Fitting a helical minibinder to an AraC family regulator

A lone tryptophan stands out in this binding site, next to an asparagine and a helical turn away from a leucine. It belongs to the target, an AraC family transcriptional regulator from Escherichia coli. All structures and outcomes here were computed rather than measured, and real proteins might behave differently.

The target sequence, which may be a single domain: MMRTKVFNNLLEWIEENLSAKMKVDDIAKKSGYSRRYIYQLFVDKLGVSPIEYLRGRRLCQATNWLKLTNASGQQIANKLGYSCYQAFSRDFRKHFNVSPIEFRKNHEWNMNGIQVTPFISEISSDISLCEILN

The starting minibinder, 91 residues long: GVEELEKMIEKRKKRLKEANEILEEMLEEFYEKVEELKSNGSVNEDDKEWLKNQELKIVKQKWKIFNIKQQIKILKEMKEEEEEKEKEKKQ

Folding the sequences together gives this model.
Amino acid sequence: MMRTKVFNNLLEWIEENLSAKMKVDDIAKKSGYSRRYIYQLFVDKLGVSPIEYLRGRRLCQATNWLKLTNASGQQIANKLGYSCYQAFSRDFRKHFNVSPIEFRKNHEWNMNGIQVTPFISEISSDISLCEILN
Amino acid sequence: GVEELEKMIEKRKKRLKEANEILEEMLEEFYEKVEELKSNGSVNEDDKEWLKNQELKIVKQKWKIFNIKQQIKILKEMKEEEEEKEKEKKQ
Repeated sequence: MMRTKVFNNLLEWIEENLSAKMKVDDIAKKSGYSRRYIYQLFVDKLGVSPIEYLRGRRLCQATNWLKLTNASGQQIANKLGYSCYQAFSRDFRKHFNVSPIEFRKNHEWNMNGIQVTPFISEISSDISLCEILN
Repeated sequence: GVEELEKMIEKRKKRLKEANEILEEMLEEFYEKVEELKSNGSVNEDDKEWLKNQELKIVKQKWKIFNIKQQIKILKEMKEEEEEKEKEKKQ
């Protein structure tokens, strides 16, 4: 219960403060835990590294700029901390299976079905009852 | 225009309210199950699977809520820009 509540509060903080500059060190500093512990915690709870988590969440934010604004792909890449549009586009296509340009043009695209986190199916089946019962 | 952006914001606020209500129901159901398991003093494999699946659903619902909040933030910034343009035209 305490570790689960602490983890959920950390995810909320990440979403509220997510930026191109946020790094694993910032998460560790906010939580008071080491980088090693943060890595273990994210793998245990979500099945992904904190770096992979941040990358996926930034790409999800990109979809909102694509649908709601006229920002260019380069402007969005810059906001997300990509060195160039090509790097952004490659990661975006890997994550969403379409280019950023095609994503923007799809009037029927439903955000509810878009993968919001990579590889959550790898979450451990062992929920600690000590966390729940204590 | 400003009126269109206001309509888009209100639509998202309604969706946000509905999404938060769904999250509250998921949390209530989850913790009700936890209290049941505490009372029983044991957890079988079906219970573990249910808890795992429910926790995953809760995390996904939280991500949906955060996405809607980001959309509202973007739309409010666009509305502020449009209001400034309307003030400049009236000078």

The binder met the target mainly through its second helix. Each trial edited the reference, meaning the best design so far, and edits were carried forward only when they produced a new reference.

Trial 1 made F66->A in the second helix, and predicted affinity rose. The phenylalanine had rested against the target's E12 and E15, while alanine touched only E15. A bulky, greasy ring may have been a poor neighbor for these carboxylates, which prefer water. Elsewhere, binder K52 gained a salt bridge to target E122. This design became the reference.

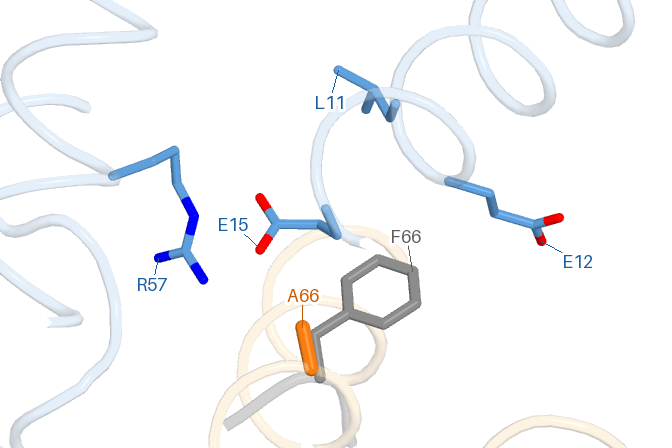
F66->A, with the old side chain in gray, the new one in orange, and target L11, E12, E15 and R57 in blue. Throughout, dashed lines are the polar contacts of just the one model drawn; only those that persist from model to model count as bonds in the text.

Trial 2 combined Q70->E/L75->A and was computed to be strongly unfavorable. Glutamate traded light contact with target Q61, N64 and W65 for a hydrogen bond and packing with Q61, while alanine gave up leucine's contact with target L68. Either edit could have been responsible, and the new hydrogen bond did not rescue the pair.

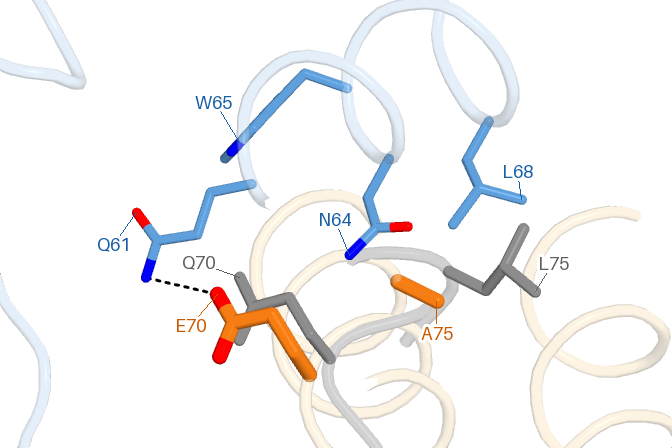
Q70->E/L75->A beside target Q61, N64, W65 and L68.

In trial 3, L75->I left predicted affinity about the same. Isoleucine lay against target L68 as leucine had, suggesting that this hydrophobic contact accepted either shape. The salt bridge from binder K52 to target E122 disappeared at no evident cost.

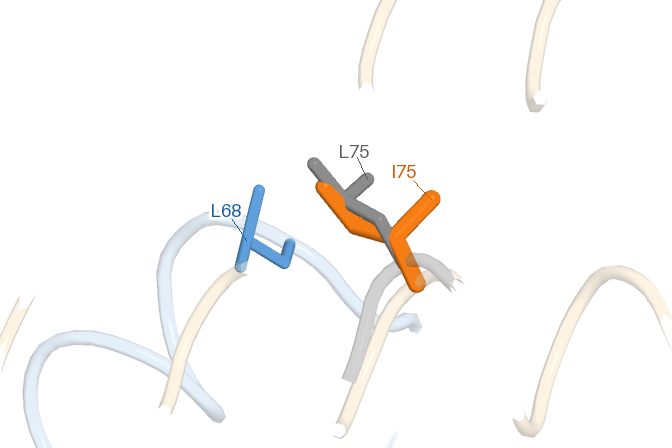
L75->I next to target L68.

Trial 4, Y31->K in the first helix, was computed to be roughly neutral. The tyrosine had only grazed target T4 and N8, and lysine found no lasting partner, so there was probably little to lose.

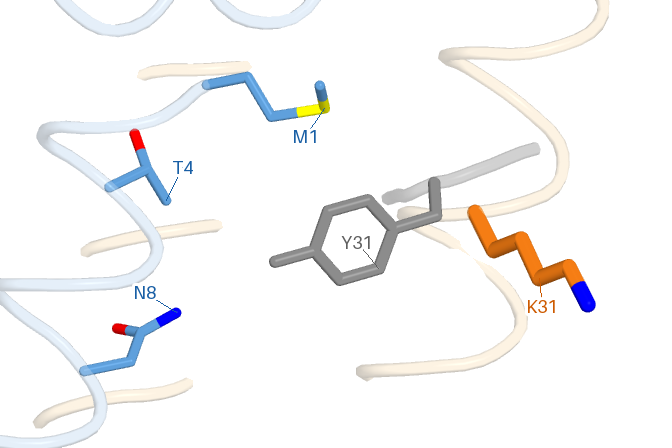
Y31->K with target M1, T4 and N8.

With K38->R in trial 5, the design was about as likely to bind, by the model. Lysine had leaned on target I132, whereas arginine kept the positive charge but merely brushed target M1, E131 and I132.

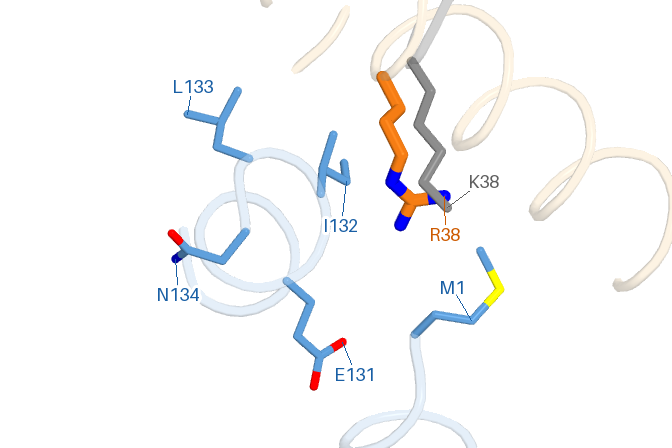
K38->R near target M1, E131, I132 and L133.

Trial 6 introduced R12->F, and predicted affinity hardly moved. The ring settled against target L68, which arginine had scarcely reached. The binder shifted, gaining hydrophobic contacts with target I123, L129 and L133 but losing salt bridges to target K45 and E122. These changes may have offset each other.

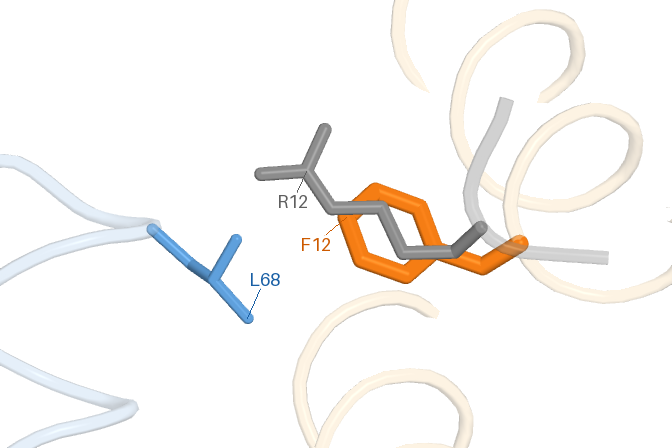
R12->F beside target L68.

Trial 7 paired F30->Y/W63->H and made binding more likely, by the model. Tyrosine reached target T4, where phenylalanine had made no stable contact. Histidine preserved tryptophan's hydrogen bond to target Y53 and its packing with Y53, R57 and V116, while exchanging target I120 for T117. A smaller ring that still offers a hydrogen-bonding nitrogen may suit this partly polar pocket, though neither edit was tested alone. Both entered the reference.

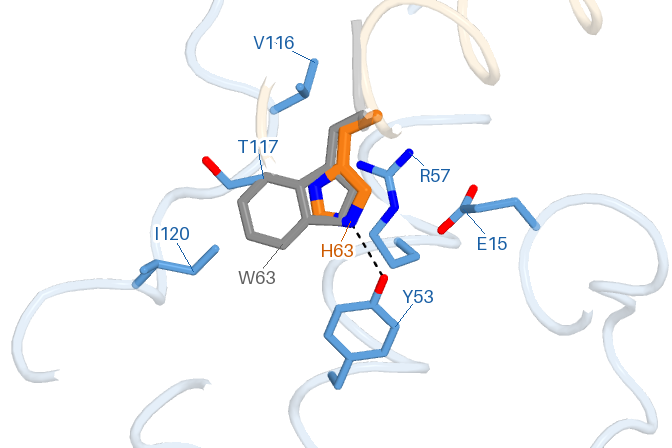
W63->H among target Y53, R57, V116, T117 and I120.

In trial 8, E55->D/I74->L lowered predicted affinity. Glutamate had formed a salt bridge with target K45 and a hydrogen bond with target S128, but aspartate, one carbon shorter, hardly reached K45. Leucine retained isoleucine's contacts with target N64, W65 and L68. Lost reach is a plausible explanation, though the altered shape at position 74 could also have mattered.

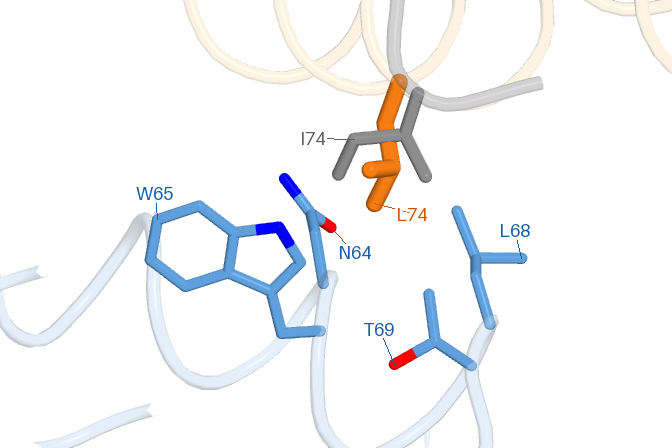
I74->L against target N64, W65, L68 and T69.

Trial 9, N53->I/N67->D, brought no clear change in predicted affinity. Isoleucine gave a previously unengaged position a contact with target I132. Aspartate swapped a hydrogen bond to target N64 for a salt bridge to target R57, perhaps an even trade, and the binder moved on the site.

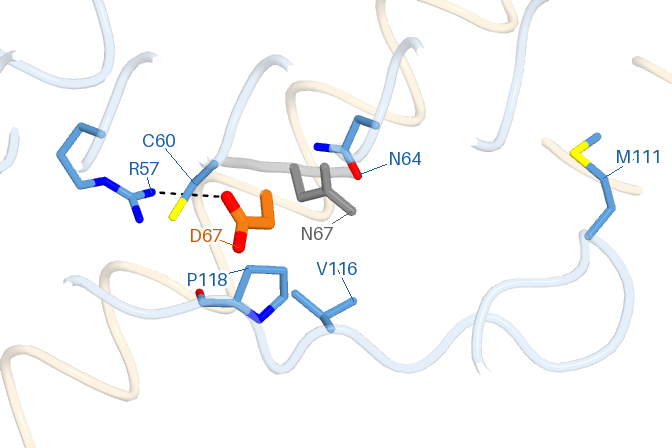
N67->D with target R57, C60 and N64.

Trial 10 made Y30->S/E55->Q/I74->Y, and predicted affinity fell sharply. Serine lost the contact with target T4, and uncharged glutamine lost the links to target K45 and S128. Tyrosine hydrogen-bonded to target W65 but no longer touched target L68, and the binder changed position. With so much disturbed, no single edit could be blamed.

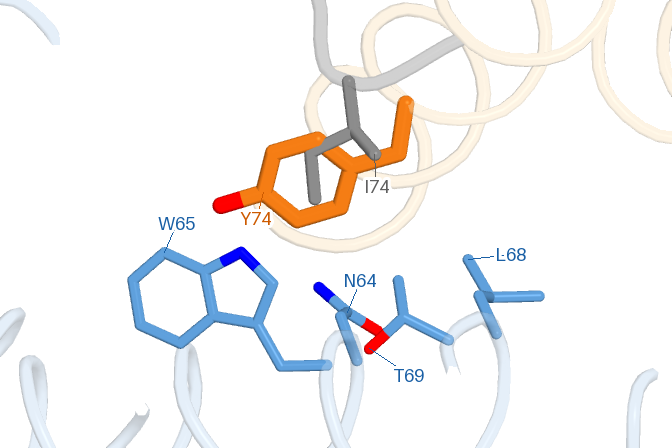
I74->Y beside target N64, W65, L68 and T69.

The edits of trial 11, K52->R/N53->I/K60->Q, were computed to be about neutral. Arginine dropped lysine's contacts with target I123 and S125, including a hydrogen bond to the I123 backbone. Isoleucine found no partner this time, and glutamine loosened the contact with target T117. The lost interactions seemed dispensable in this setting.

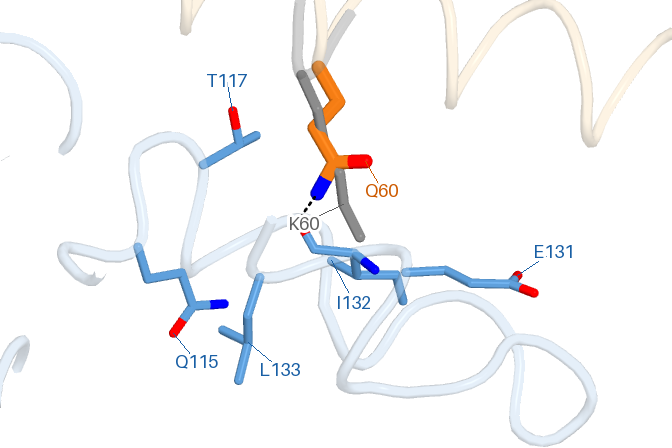
K60->Q with target Q115 and T117.

In trial 12, I58->M left the design no more or less likely to bind, by the model. Isoleucine had only skimmed target N8 and methionine made no persistent contact, consistent with a position at the margin of the interface.

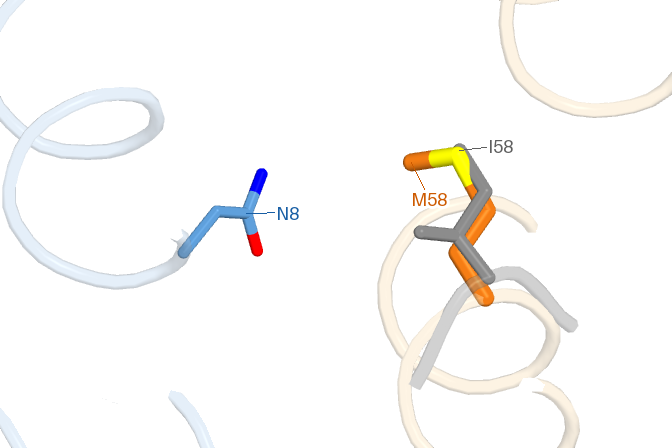
I58->M near target N8.

Trial 13 brought V43->M/K64->E/L75->A, and predicted affinity held steady. Methionine, in the binder's loop, lost valine's contact with target L129, and position 64 stayed peripheral despite its reversed charge. Alanine again let go of target L68, while contacts appeared elsewhere with target M111 and N112. Tolerance of L75->A here hints that Q70->E was the costlier edit in trial 2, although the backgrounds differed.

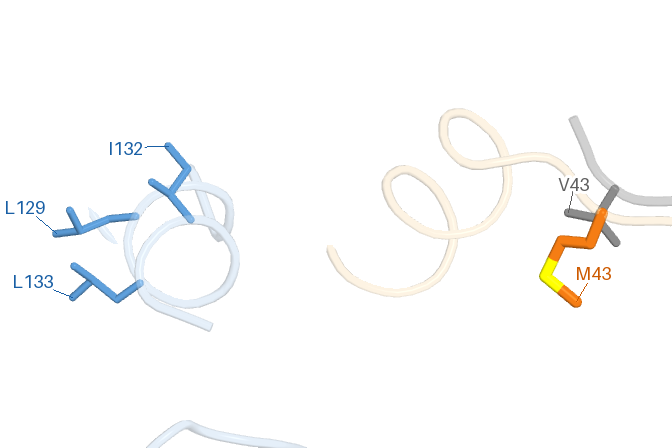
V43->M near target L129, I132 and L133.

After K48->Y/Q71->V in trial 14, the design was far less likely to bind, by the model. Tyrosine extended lysine's contact with target L129 to I127 and I132. Valine still touched target L68, but it lacks an amide and lost the hydrogen bond to target N64. That loss may have outweighed the added packing, or the larger ring may have contributed to the binder's shifted placement.

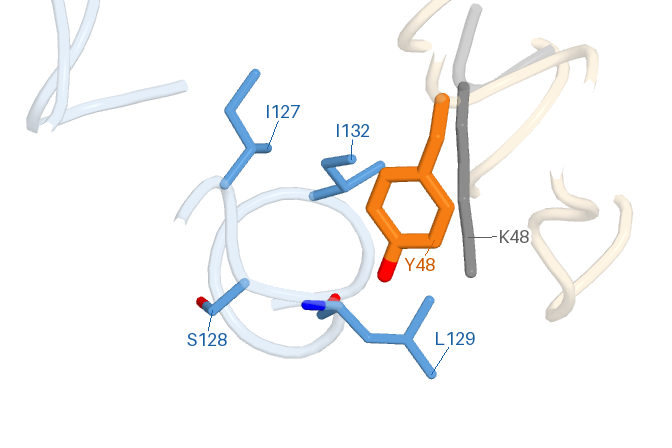
K48->Y alongside target I127, S128, L129 and I132.

Trial 15, R12->V/Q70->A, was computed to be unfavorable. Valine lost only a faint contact with target L68. Glutamine, however, had nestled against target Q61 and N64 and hydrogen-bonded to N64, which alanine scarcely touched, and the binder shifted. Although not isolated, this again suggested a role for the amides facing N64.

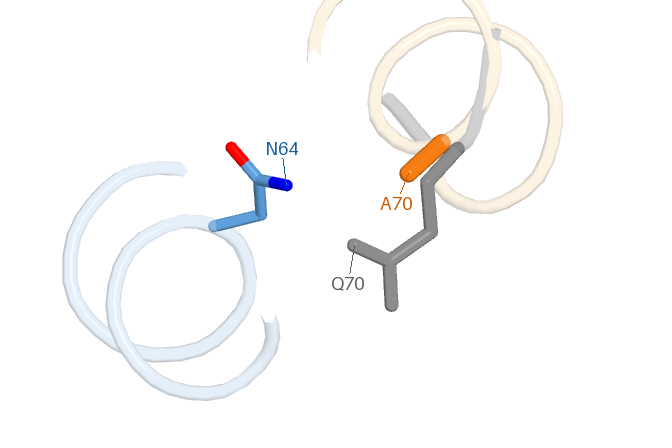
Q70->A at target N64, with the old binder laid onto the new pose.

Trial 16 joined L56->K/I74->Y, and predicted affinity dropped steeply. Leucine had covered target I120 and I123, and isoleucine had sat against target N64, W65 and L68. The edited binder could not be placed reliably, so its contacts are unknown. A charge facing a hydrophobic patch and an oversized ring are both plausible causes.

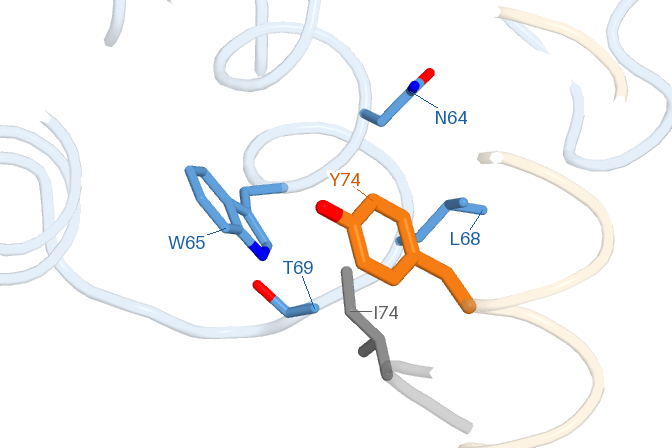
I74->Y with target N64, W65, L68 and T69.

In trial 17, K14->R/M26->L/K62->M was computed to be favorable. Positions 14 and 26 had no sustained target contact before or after. Methionine at 62 surrendered lysine's salt bridge to target E12 but lay along target N8, L11 and E12. Its flexible, nonpolar chain may have gained more by covering L11 than the charge pair had offered, though the other edits could have acted through the binder's fold. All three were carried into the reference.

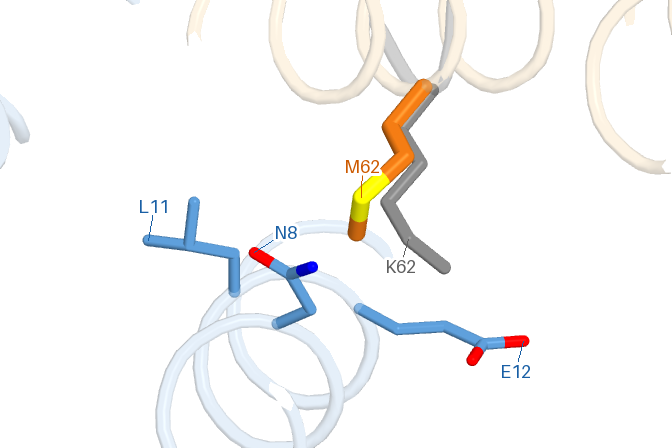
K62->M against target N8, L11 and E12.

Trial 18 made E21->A/L27->E/N67->D, with predicted affinity essentially unchanged. Positions 21 and 27 stayed clear of the target. Aspartate again formed a salt bridge to target R57, this time alongside a backbone hydrogen bond with target N64. As in trial 9, the binder shifted without a net gain.

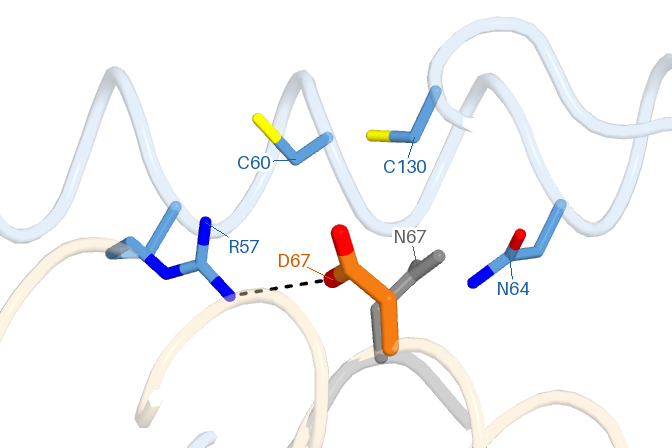
N67->D near target R57, C60 and N64, with the old binder laid onto the new pose.

The best design was the reference from trial 17, carrying K14->R/M26->L/F30->Y/K62->M/W63->H/F66->A. Its interface was confidently modelled, and its predicted affinity was far above that of the start.

Its sequence: GVEELEKMIEKRKRRLKEANEILEELLEEYYEKVEELKSNGSVNEDDKEWLKNQELKIVKQMHKIANIKQQIKILKEMKEEEEEKEKEKKQ

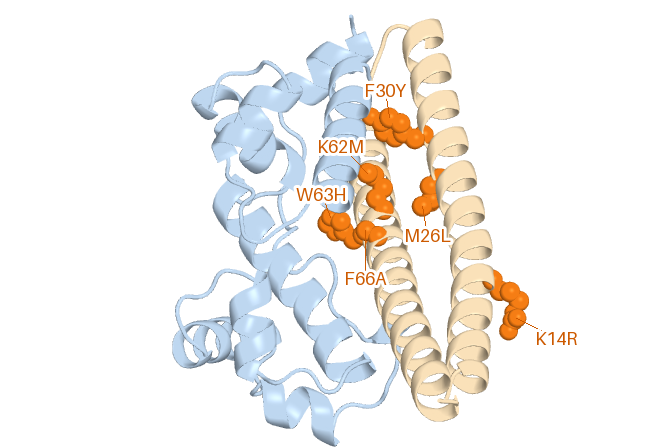
The whole final complex, with the target in pale blue, the binder in pale orange, and side chains that differ from the start as orange spheres.

For this target, the predictions favor a long helix whose chemistry changes along the site. Toward one end, they favor a glutamate at binder position 55, long enough to reach target K45, with hydrophobic L56 on target I120 and V59 on target L11 and L46. In the middle, the clearest single lesson is alanine over phenylalanine at 66, facing target E15. Methionine at 62 and a histidine at 63 that hydrogen-bonds to target Y53 belonged to favorable combinations, as did the first helix's tyrosine at 30.

Toward the other end, the predictions favor glutamines at binder positions 70 and 71 to hydrogen-bond with target N64, and isoleucine at 74 against target W65 and L68. Position 67 appears to accept asparagine or aspartate, and 75 either leucine or isoleucine. On the evidence of combined edits, they argue against shortening or neutralizing binder E55, putting a charge at 56, replacing the amides at 70 and 71, or placing tyrosine at 74.